# Mutating a nanobody against DifB

The target was the bacterial protein DifB: MSAPADAADQLRAFGLTYPEAHLKSPWPGHADLAVKDKTFAYVSAAGEPFSLSCKLPFTGPEAREMSFVQPTGYGLGKSGWVTASWPDDVADPMAMFRAWIDESYRAQAPKKLVALAPAFAG

The starting nanobody, numbered sequentially along its chain: QLQLVESGGGLVQAGGSMRLSCAASGSISTSIMGWHRQAPGKQRELVAAIFPDGTNYDDSVKGRFTISRDNTKNTVYLQMNSLKVEDTAVYYCARRRSITVLKDYWGQGTQVTVSS

Modelled complex:
Amino acid sequence: MSAPADAADQLRAFGLTYPEAHLKSPWPGHADLAVKDKTFAYVSAAGEPFSLSCKLPFTGPEAREMSFVQPTGYGLGKSGWVTASWPDDVADPMAMFRAWIDESYRAQAPKKLVALAPAFAG
Amino acid sequence: QLQLVESGGGLVQAGGSMRLSCAASGSISTSIMGWHRQAPGKQRELVAAIFPDGTNYDDSVKGRFTISRDNTKNTVYLQMNSLKVEDTAVYYCARRRSITVLKDYWGQGTQVTVSS
């Protein structure tokens, strides 16, 4: 099952609603989510196979049990990062990925900014 | 097309120090850069990585190796201290634009040999 064409862009837009969230773009057409220059989500470009990487200190161990999830490369897996492709067996992948972005933001952002983020409603 | 050229390898006695350099032909300031190594008969493995916002190290080199970057020179360094015979390998510099991009650029490698 392939991702909706705009899934990556929707997740970027969601992440940008967080306090002081901004994009880091190493080249035109590719952008990751950051806060105070720390990346909290790596997100695939439009037209590329879907990929989302987040830091999941709480849900990461469970996430790694899923067939579409692996520890993130370049050593990030040891720091709690996971990388997902688009799942075949999840009822609402977008809801799950929004929860991942929320957890990752809260792991990467300064505590003062986390306090300004609204409670995640799922 | 990005090119990566490693230098600084050679022969060193155990307990010694060595600094590797990786010169890139373009900007690396937003990239993920890594040092990997491949010992004879082994798979290539990550040694250290540097991101715009942090670093990671393999457990076997923590406290001994330091990765750093000079964005004005487009150069990544690996400072290797307290070298062990087990550190003997070809060391490769690698670059990935972002973790979600499945293409790495690799240098040709530089040999590090640690003698007892």

Every structure and binding effect here was predicted by a model, and none was measured experimentally.

## Trial 1: D to E at position 104

Lengthening this CDR3 acid left predicted binding about the same. Binder D104 had both hydrogen-bonded to target Y74 and rested against it. E104 kept only the hydrogen bond, which apparently sufficed. The starting design remained the parent, the best so far and the base for subsequent mutations.

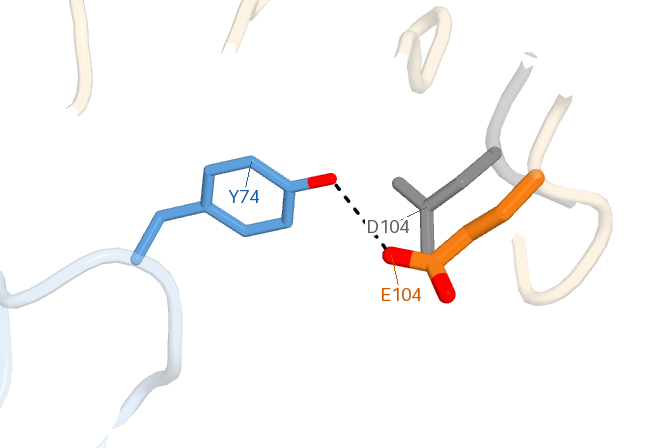
D to E at position 104 beside target Y74, with the old side chain gray, the new orange and the target blue. The close-ups each come from a single predicted structure, whose polar contacts are dashed; the text goes by what most predictions agree on, which may be fewer bonds.

## Trial 2: D to E at position 53, R to L at position 97

Together, these mutations were expected to hurt binding. In the parent, CDR2 residue D53 only grazed target D37 and T39, while R97 in CDR3 lay against target W27. The variant could not be placed reliably, so its contacts offered no explanation.

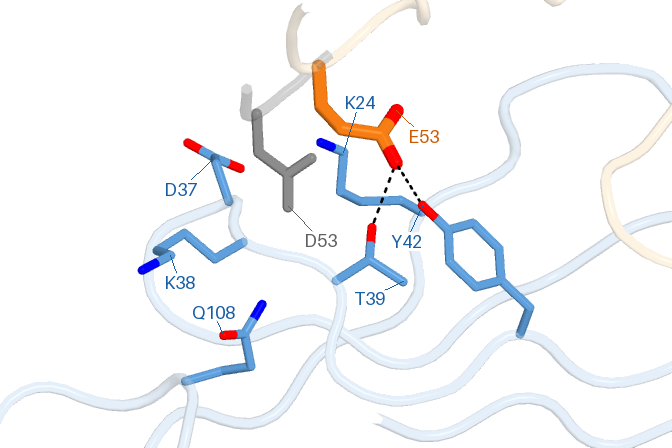
D to E at position 53, near target D37, K38 and T39.

## Trial 3: S to N at position 31, T to S at position 100

Computed binding went up sharply with this pair. Binder position 31, in CDR1, made no lasting contact either way. In CDR3, T100 had sat against target Y42, V43, S44 and S51. Serine stayed against the first two and added hydrogen bonds to target H30 and the V43 backbone. Shedding a methyl group may have let the hydroxyl approach this strand more closely, although neither mutation was tested alone. Both were carried forward.

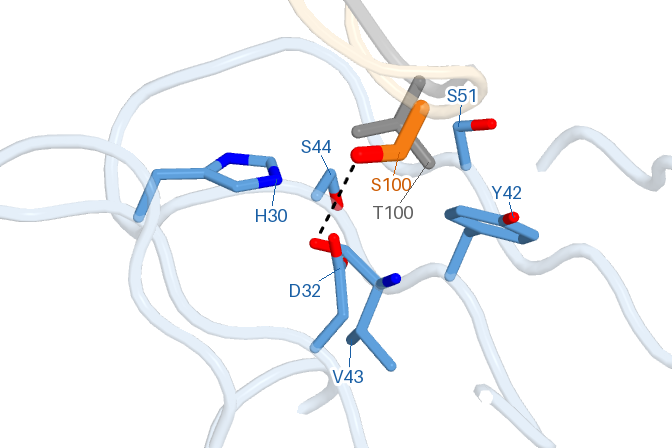
T to S at position 100, among target H30, Y42, V43 and S51.

## Trial 4: V to N at position 101

Asparagine at this CDR3 position made predicted binding weaker. It traded valine's contact with target W27 for a hydrogen bond to target E48. That bond, competing with water, probably did not repay the lost packing against the aromatic ring. The parent stayed.

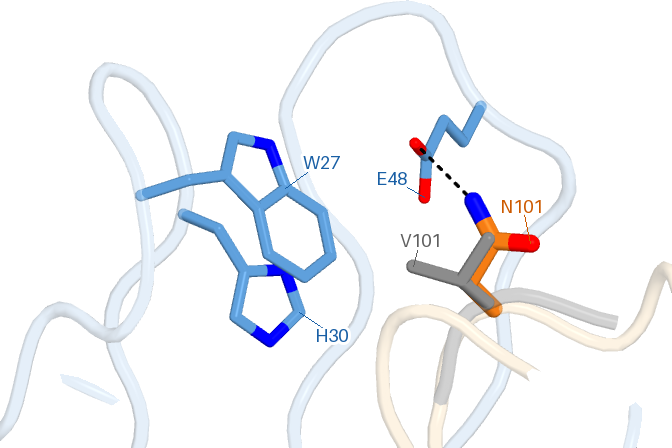
V to N at position 101, with target W27, H30 and E48.

## Trial 5: R to I at position 97, D to E at position 104

This double mutant was expected to be a weaker binder. Its I97 touched target P26 as well as W27, and its E104 kept the hydrogen bond to target Y74. However, binder S98 lost its contacts with target W27 and H30. Since E104 had been neutral earlier, suspicion fell on replacing arginine, though the parent had changed in between.

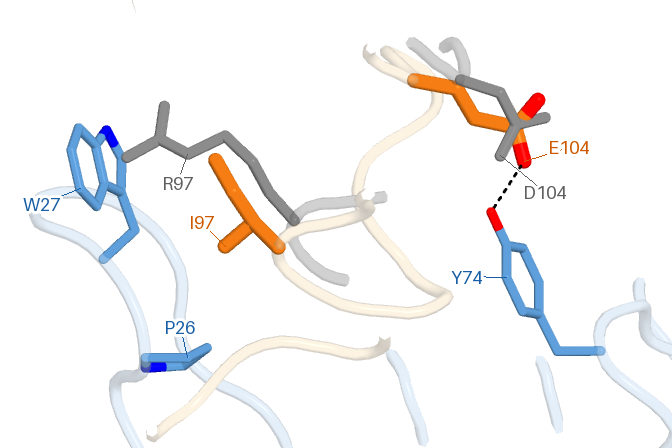
R to I at position 97 and D to E at position 104, with target P26, W27 and Y74.

## Trial 6: F to L at position 51, S to I at position 100

Predicted affinity was far lower with these two mutations. In CDR2, leucine still met target L76, as phenylalanine had. Binder I100 spread across the target strands but, lacking a hydroxyl, gave up the hydrogen bonds to target H30 and V43. Covering polar groups without bonding to them may have contributed.

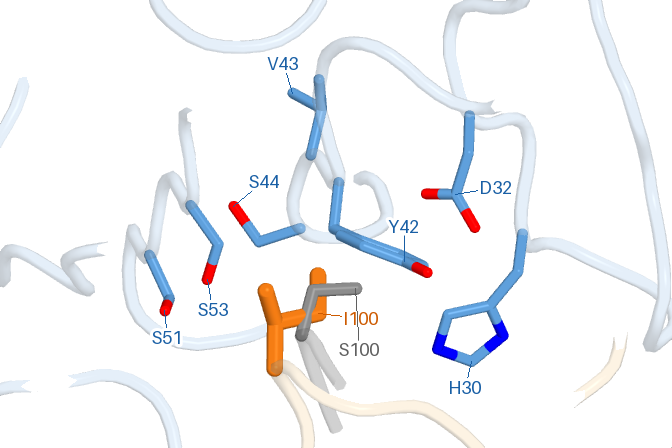
S to I at position 100, among target H30, Y42, V43 and S53.

## Trial 7: I to N at position 32

This single CDR1 mutation sent computed binding steeply down. Binder I32 had pressed against target Y74, whereas asparagine hardly reached it, and framework residue H36 lost contact with it too. New hydrogen bonds elsewhere did not compensate, suggesting that the tyrosine needed a snug, nonpolar neighbour.

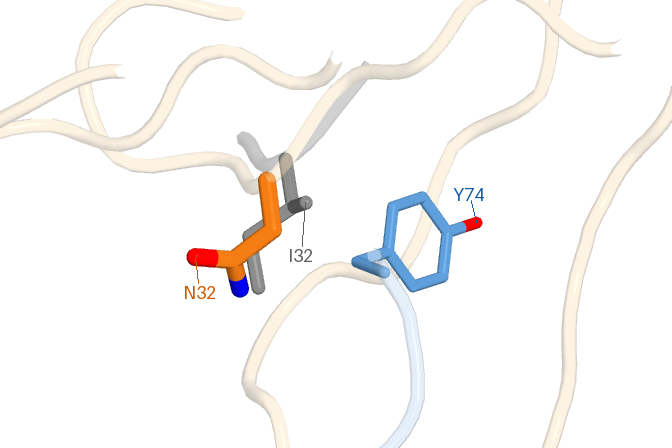
I to N at position 32, beside target Y74.

## Trial 8: V to S at position 101, L to G at position 102

With both CDR3 residues made smaller, predicted binding was stronger. Binder S101 preserved valine's contact with target W27, unlike the earlier asparagine, and hydrogen-bonded to target H30 and the backbones of V43 and A45. Binder L102 had merely brushed target S51, while the glycine backbone bonded to target E48.

Alongside them, binder S100 exchanged its bond to target H30 for bonds to target S51 and the Y42 backbone. The slimmer loop seemed to settle closer, with the credit belonging to the pair. This became the parent.

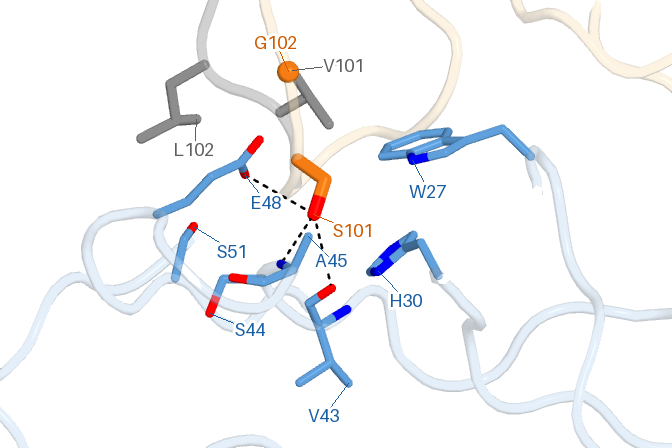
V to S at position 101 and L to G at position 102, with target W27, H30, A45 and E48.

## Trial 9: D to E at position 104

On this parent, glutamate was expected to help binding. Like aspartate, it both hydrogen-bonded to target Y74 and lay against it, whereas earlier it had managed only the bond. Binder S98 shifted from target W27 to P26, and binder S101 traded its bonds to the target backbone for packing against S44 and A45. The remodelled loop perhaps accommodated the longer acid better, showing how a mutation's value could depend on its neighbours. E104 was kept.

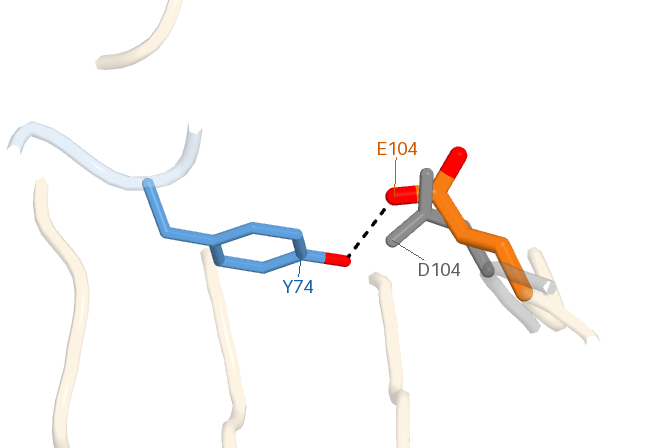
D to E at position 104, next to target Y74.

## Trial 10: Y to K at position 57, G to Y at position 102

This combination was expected to be a much weaker binder. The parent's Y57, in CDR2, scarcely met target K78, and its G102 bonded through the backbone to target E48. Tyrosine might have crowded the loop, but no dependable binding arrangement emerged to show this.

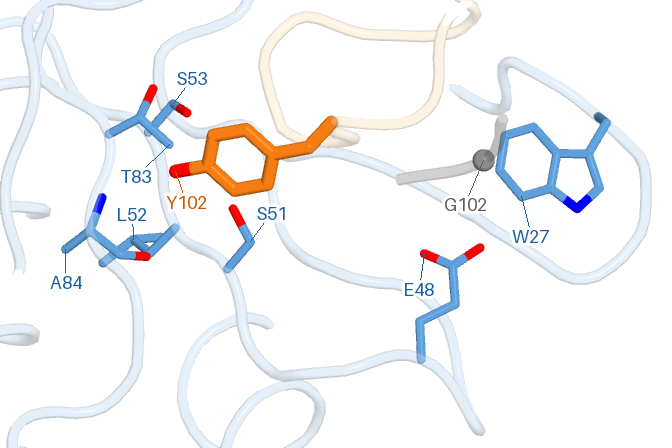
G to Y at position 102, overlaid on the parent's pose near target E48, S51 and T83.

## Trial 11: F to P at position 51, S to K at position 98

Computed binding fell a long way with these mutations. Binder F51 had covered target Y74 and L76, while binder S98 touched target P26 and hydrogen-bonded to target D32. Proline could have distorted CDR2, and lysine could have been too long, but the variant's placement was too uncertain to say.

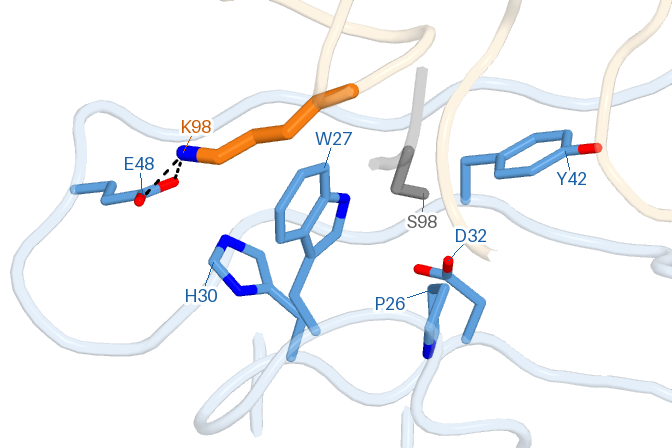
S to K at position 98, with target P26, W27 and D32.

## Trial 12: S to G at position 98

Removing this side chain lowered predicted affinity. Glycine lost serine's contact with target P26 and its hydrogen bond to target D32, and only skimmed target W27. The small hydroxyl was probably a useful partner for that acid, and glycine may also have loosened the loop.

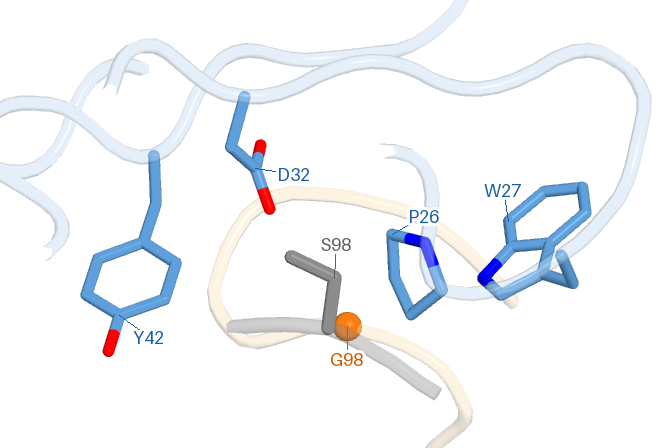
S to G at position 98, near target P26, W27 and D32.

## Trial 13: N to Q at position 56

One extra methylene in CDR2 made predicted binding far weaker. Binder N56 had hydrogen-bonded to the backbone of target Y74 while resting on G75. Glutamine touched target G75 and L76 but bonded to S79 instead. The amide's reach apparently mattered, since its chemistry was unchanged.

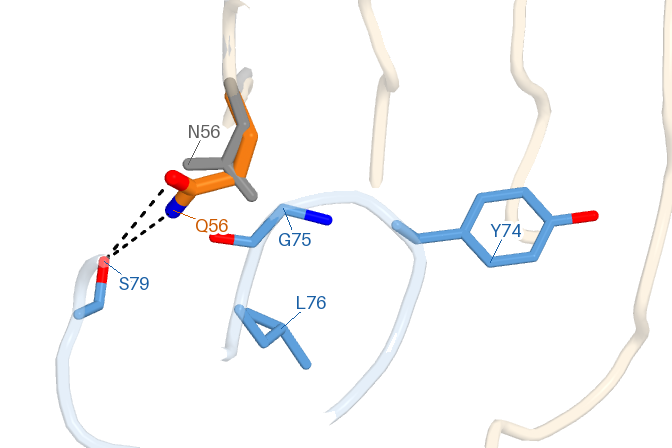
N to Q at position 56, with target Y74, G75, L76 and S79.

## Trial 14: R to L at position 97, S to T at position 100

These mutations were expected to hurt binding badly. Binder L97 retained contact with target W27 and added H30. Binder T100 bonded to the target V43 backbone but lost the parent serine's hydrogen bonds to target S51 and S53. Binder S101 also let go of target W27. The restored methyl may have displaced the loop, though leucine had also appeared in an earlier setback.

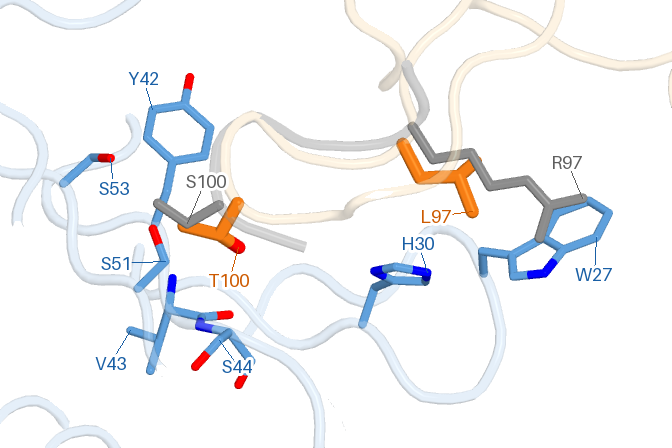
R to L at position 97 and S to T at position 100, with target W27, V43, S51 and S53.

## Trial 15: I to W at position 32, G to V at position 102

Enlarging both residues left predicted affinity much lower. Tryptophan reached beyond target Y74 to Y42 and L76, but binder H36 and F51 came away from Y74. Valine touched target P49 in place of glycine's bond to E48. Either larger residue could have disrupted an already close fit.

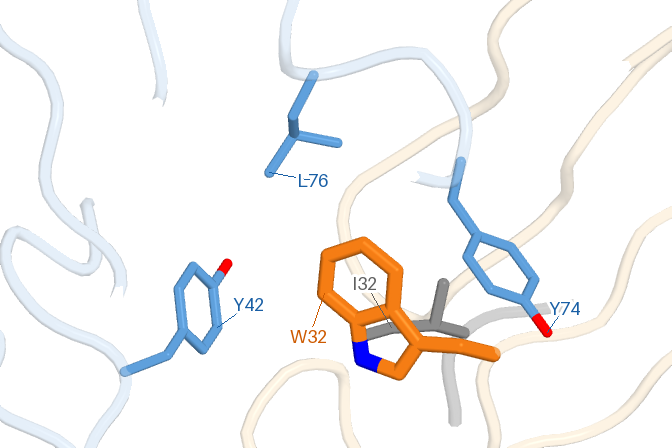
I to W at position 32, with target Y42, Y74 and L76.

## Trial 16: A to F at position 49, S to D at position 100

Computed binding dropped heavily for this pair. Binder A49, in CDR2, had sat against target Y74, and binder S100 had bonded to target S51 and S53. Crowding and a buried charge were plausible causes, but remained guesses without a trustworthy model of the complex.

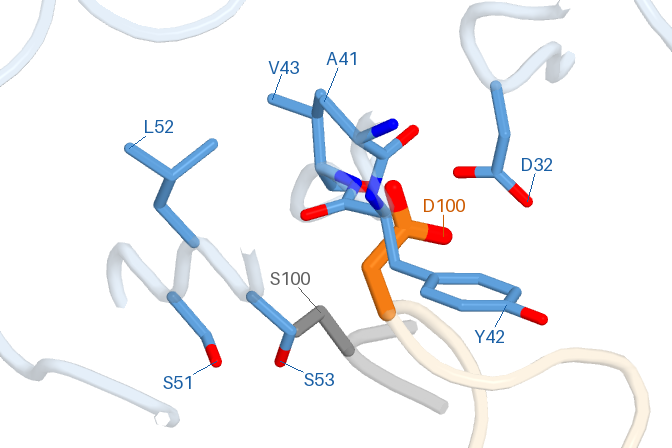
S to D at position 100, overlaid on the parent's pose near target Y42, S51 and S53.

## Trial 17: S to T at position 100, G to L at position 102

Restoring these two starting residues made predicted binding much weaker. Threonine lay against the target strands without serine's hydrogen bonds, and leucine lost glycine's bond to target E48 without finding a stable partner. Between them, binder S101 lost its packing against target W27 and its bond to H30. This stretch again seemed to favor small residues.

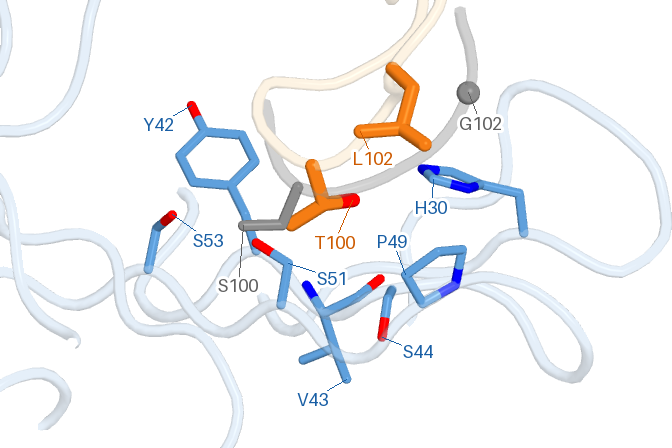
S to T at position 100 and G to L at position 102, with target Y42, V43, S51 and S53.

## Trial 18: A to R at position 94

Arginine at the base of CDR3 was expected to give a far weaker binder. Alanine had hardly contacted target Y74, whereas arginine leaned on it and hydrogen-bonded to it. Binder H36, however, lost contact with that ring. Fitting a long, charged side chain there probably cost more than the new bond returned.

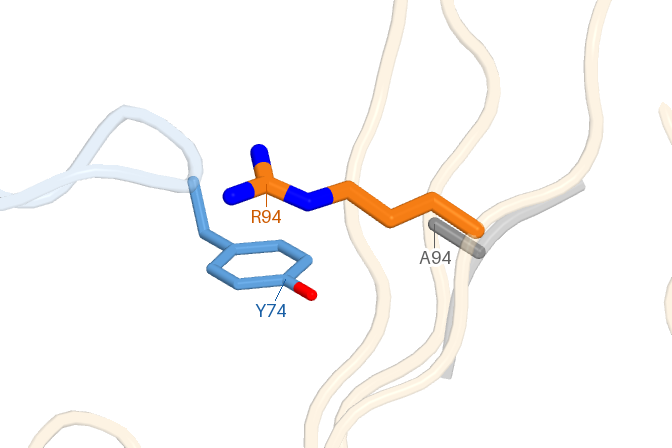
A to R at position 94, beside target Y74.

## The final design and what the predictions favored

The best design came from trial 9, with predicted binding far stronger than at the start. It carried S to N at position 31, T to S at position 100, V to S at position 101, L to G at position 102 and D to E at position 104.

Its sequence was: QLQLVESGGGLVQAGGSMRLSCAASGSISTNIMGWHRQAPGKQRELVAAIFPDGTNYDDSVKGRFTISRDNTKNTVYLQMNSLKVEDTAVYYCARRRSISSGKEYWGQGTQVTVSS

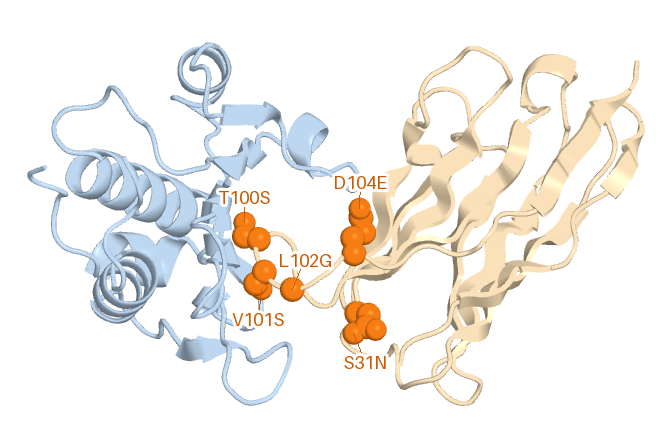
The final complex, with DifB pale blue, the nanobody pale orange and the mutated side chains as orange spheres.

The predictions favored a close-fitting pocket around target Y74, formed in the confidently modelled final interface by binder I32, H36, L46, A49, F51, R96, I99 and E104. Single mutations supported a medium-sized hydrophobic residue at binder position 32, a short amide at 56, a small residue at 94 and, once CDR3 was slimmed, glutamate at 104. Binder D59 added a salt bridge to target K78, whose worth went untested.

They also favored a compact CDR3 with small polar side chains: serine at 98 for target D32, serine at 100 for the target strands, serine at 101 against target W27 and H30, and glycine at 102 offering its backbone to target E48. Binder R97 was best left against target W27. Much of this evidence came from paired mutations, so it supported the arrangement more firmly than each residue. The changes to avoid were added bulk at binder positions 100 and 102, loss of the serine hydroxyls, and crowding around target Y74, even when a larger side chain made new contacts.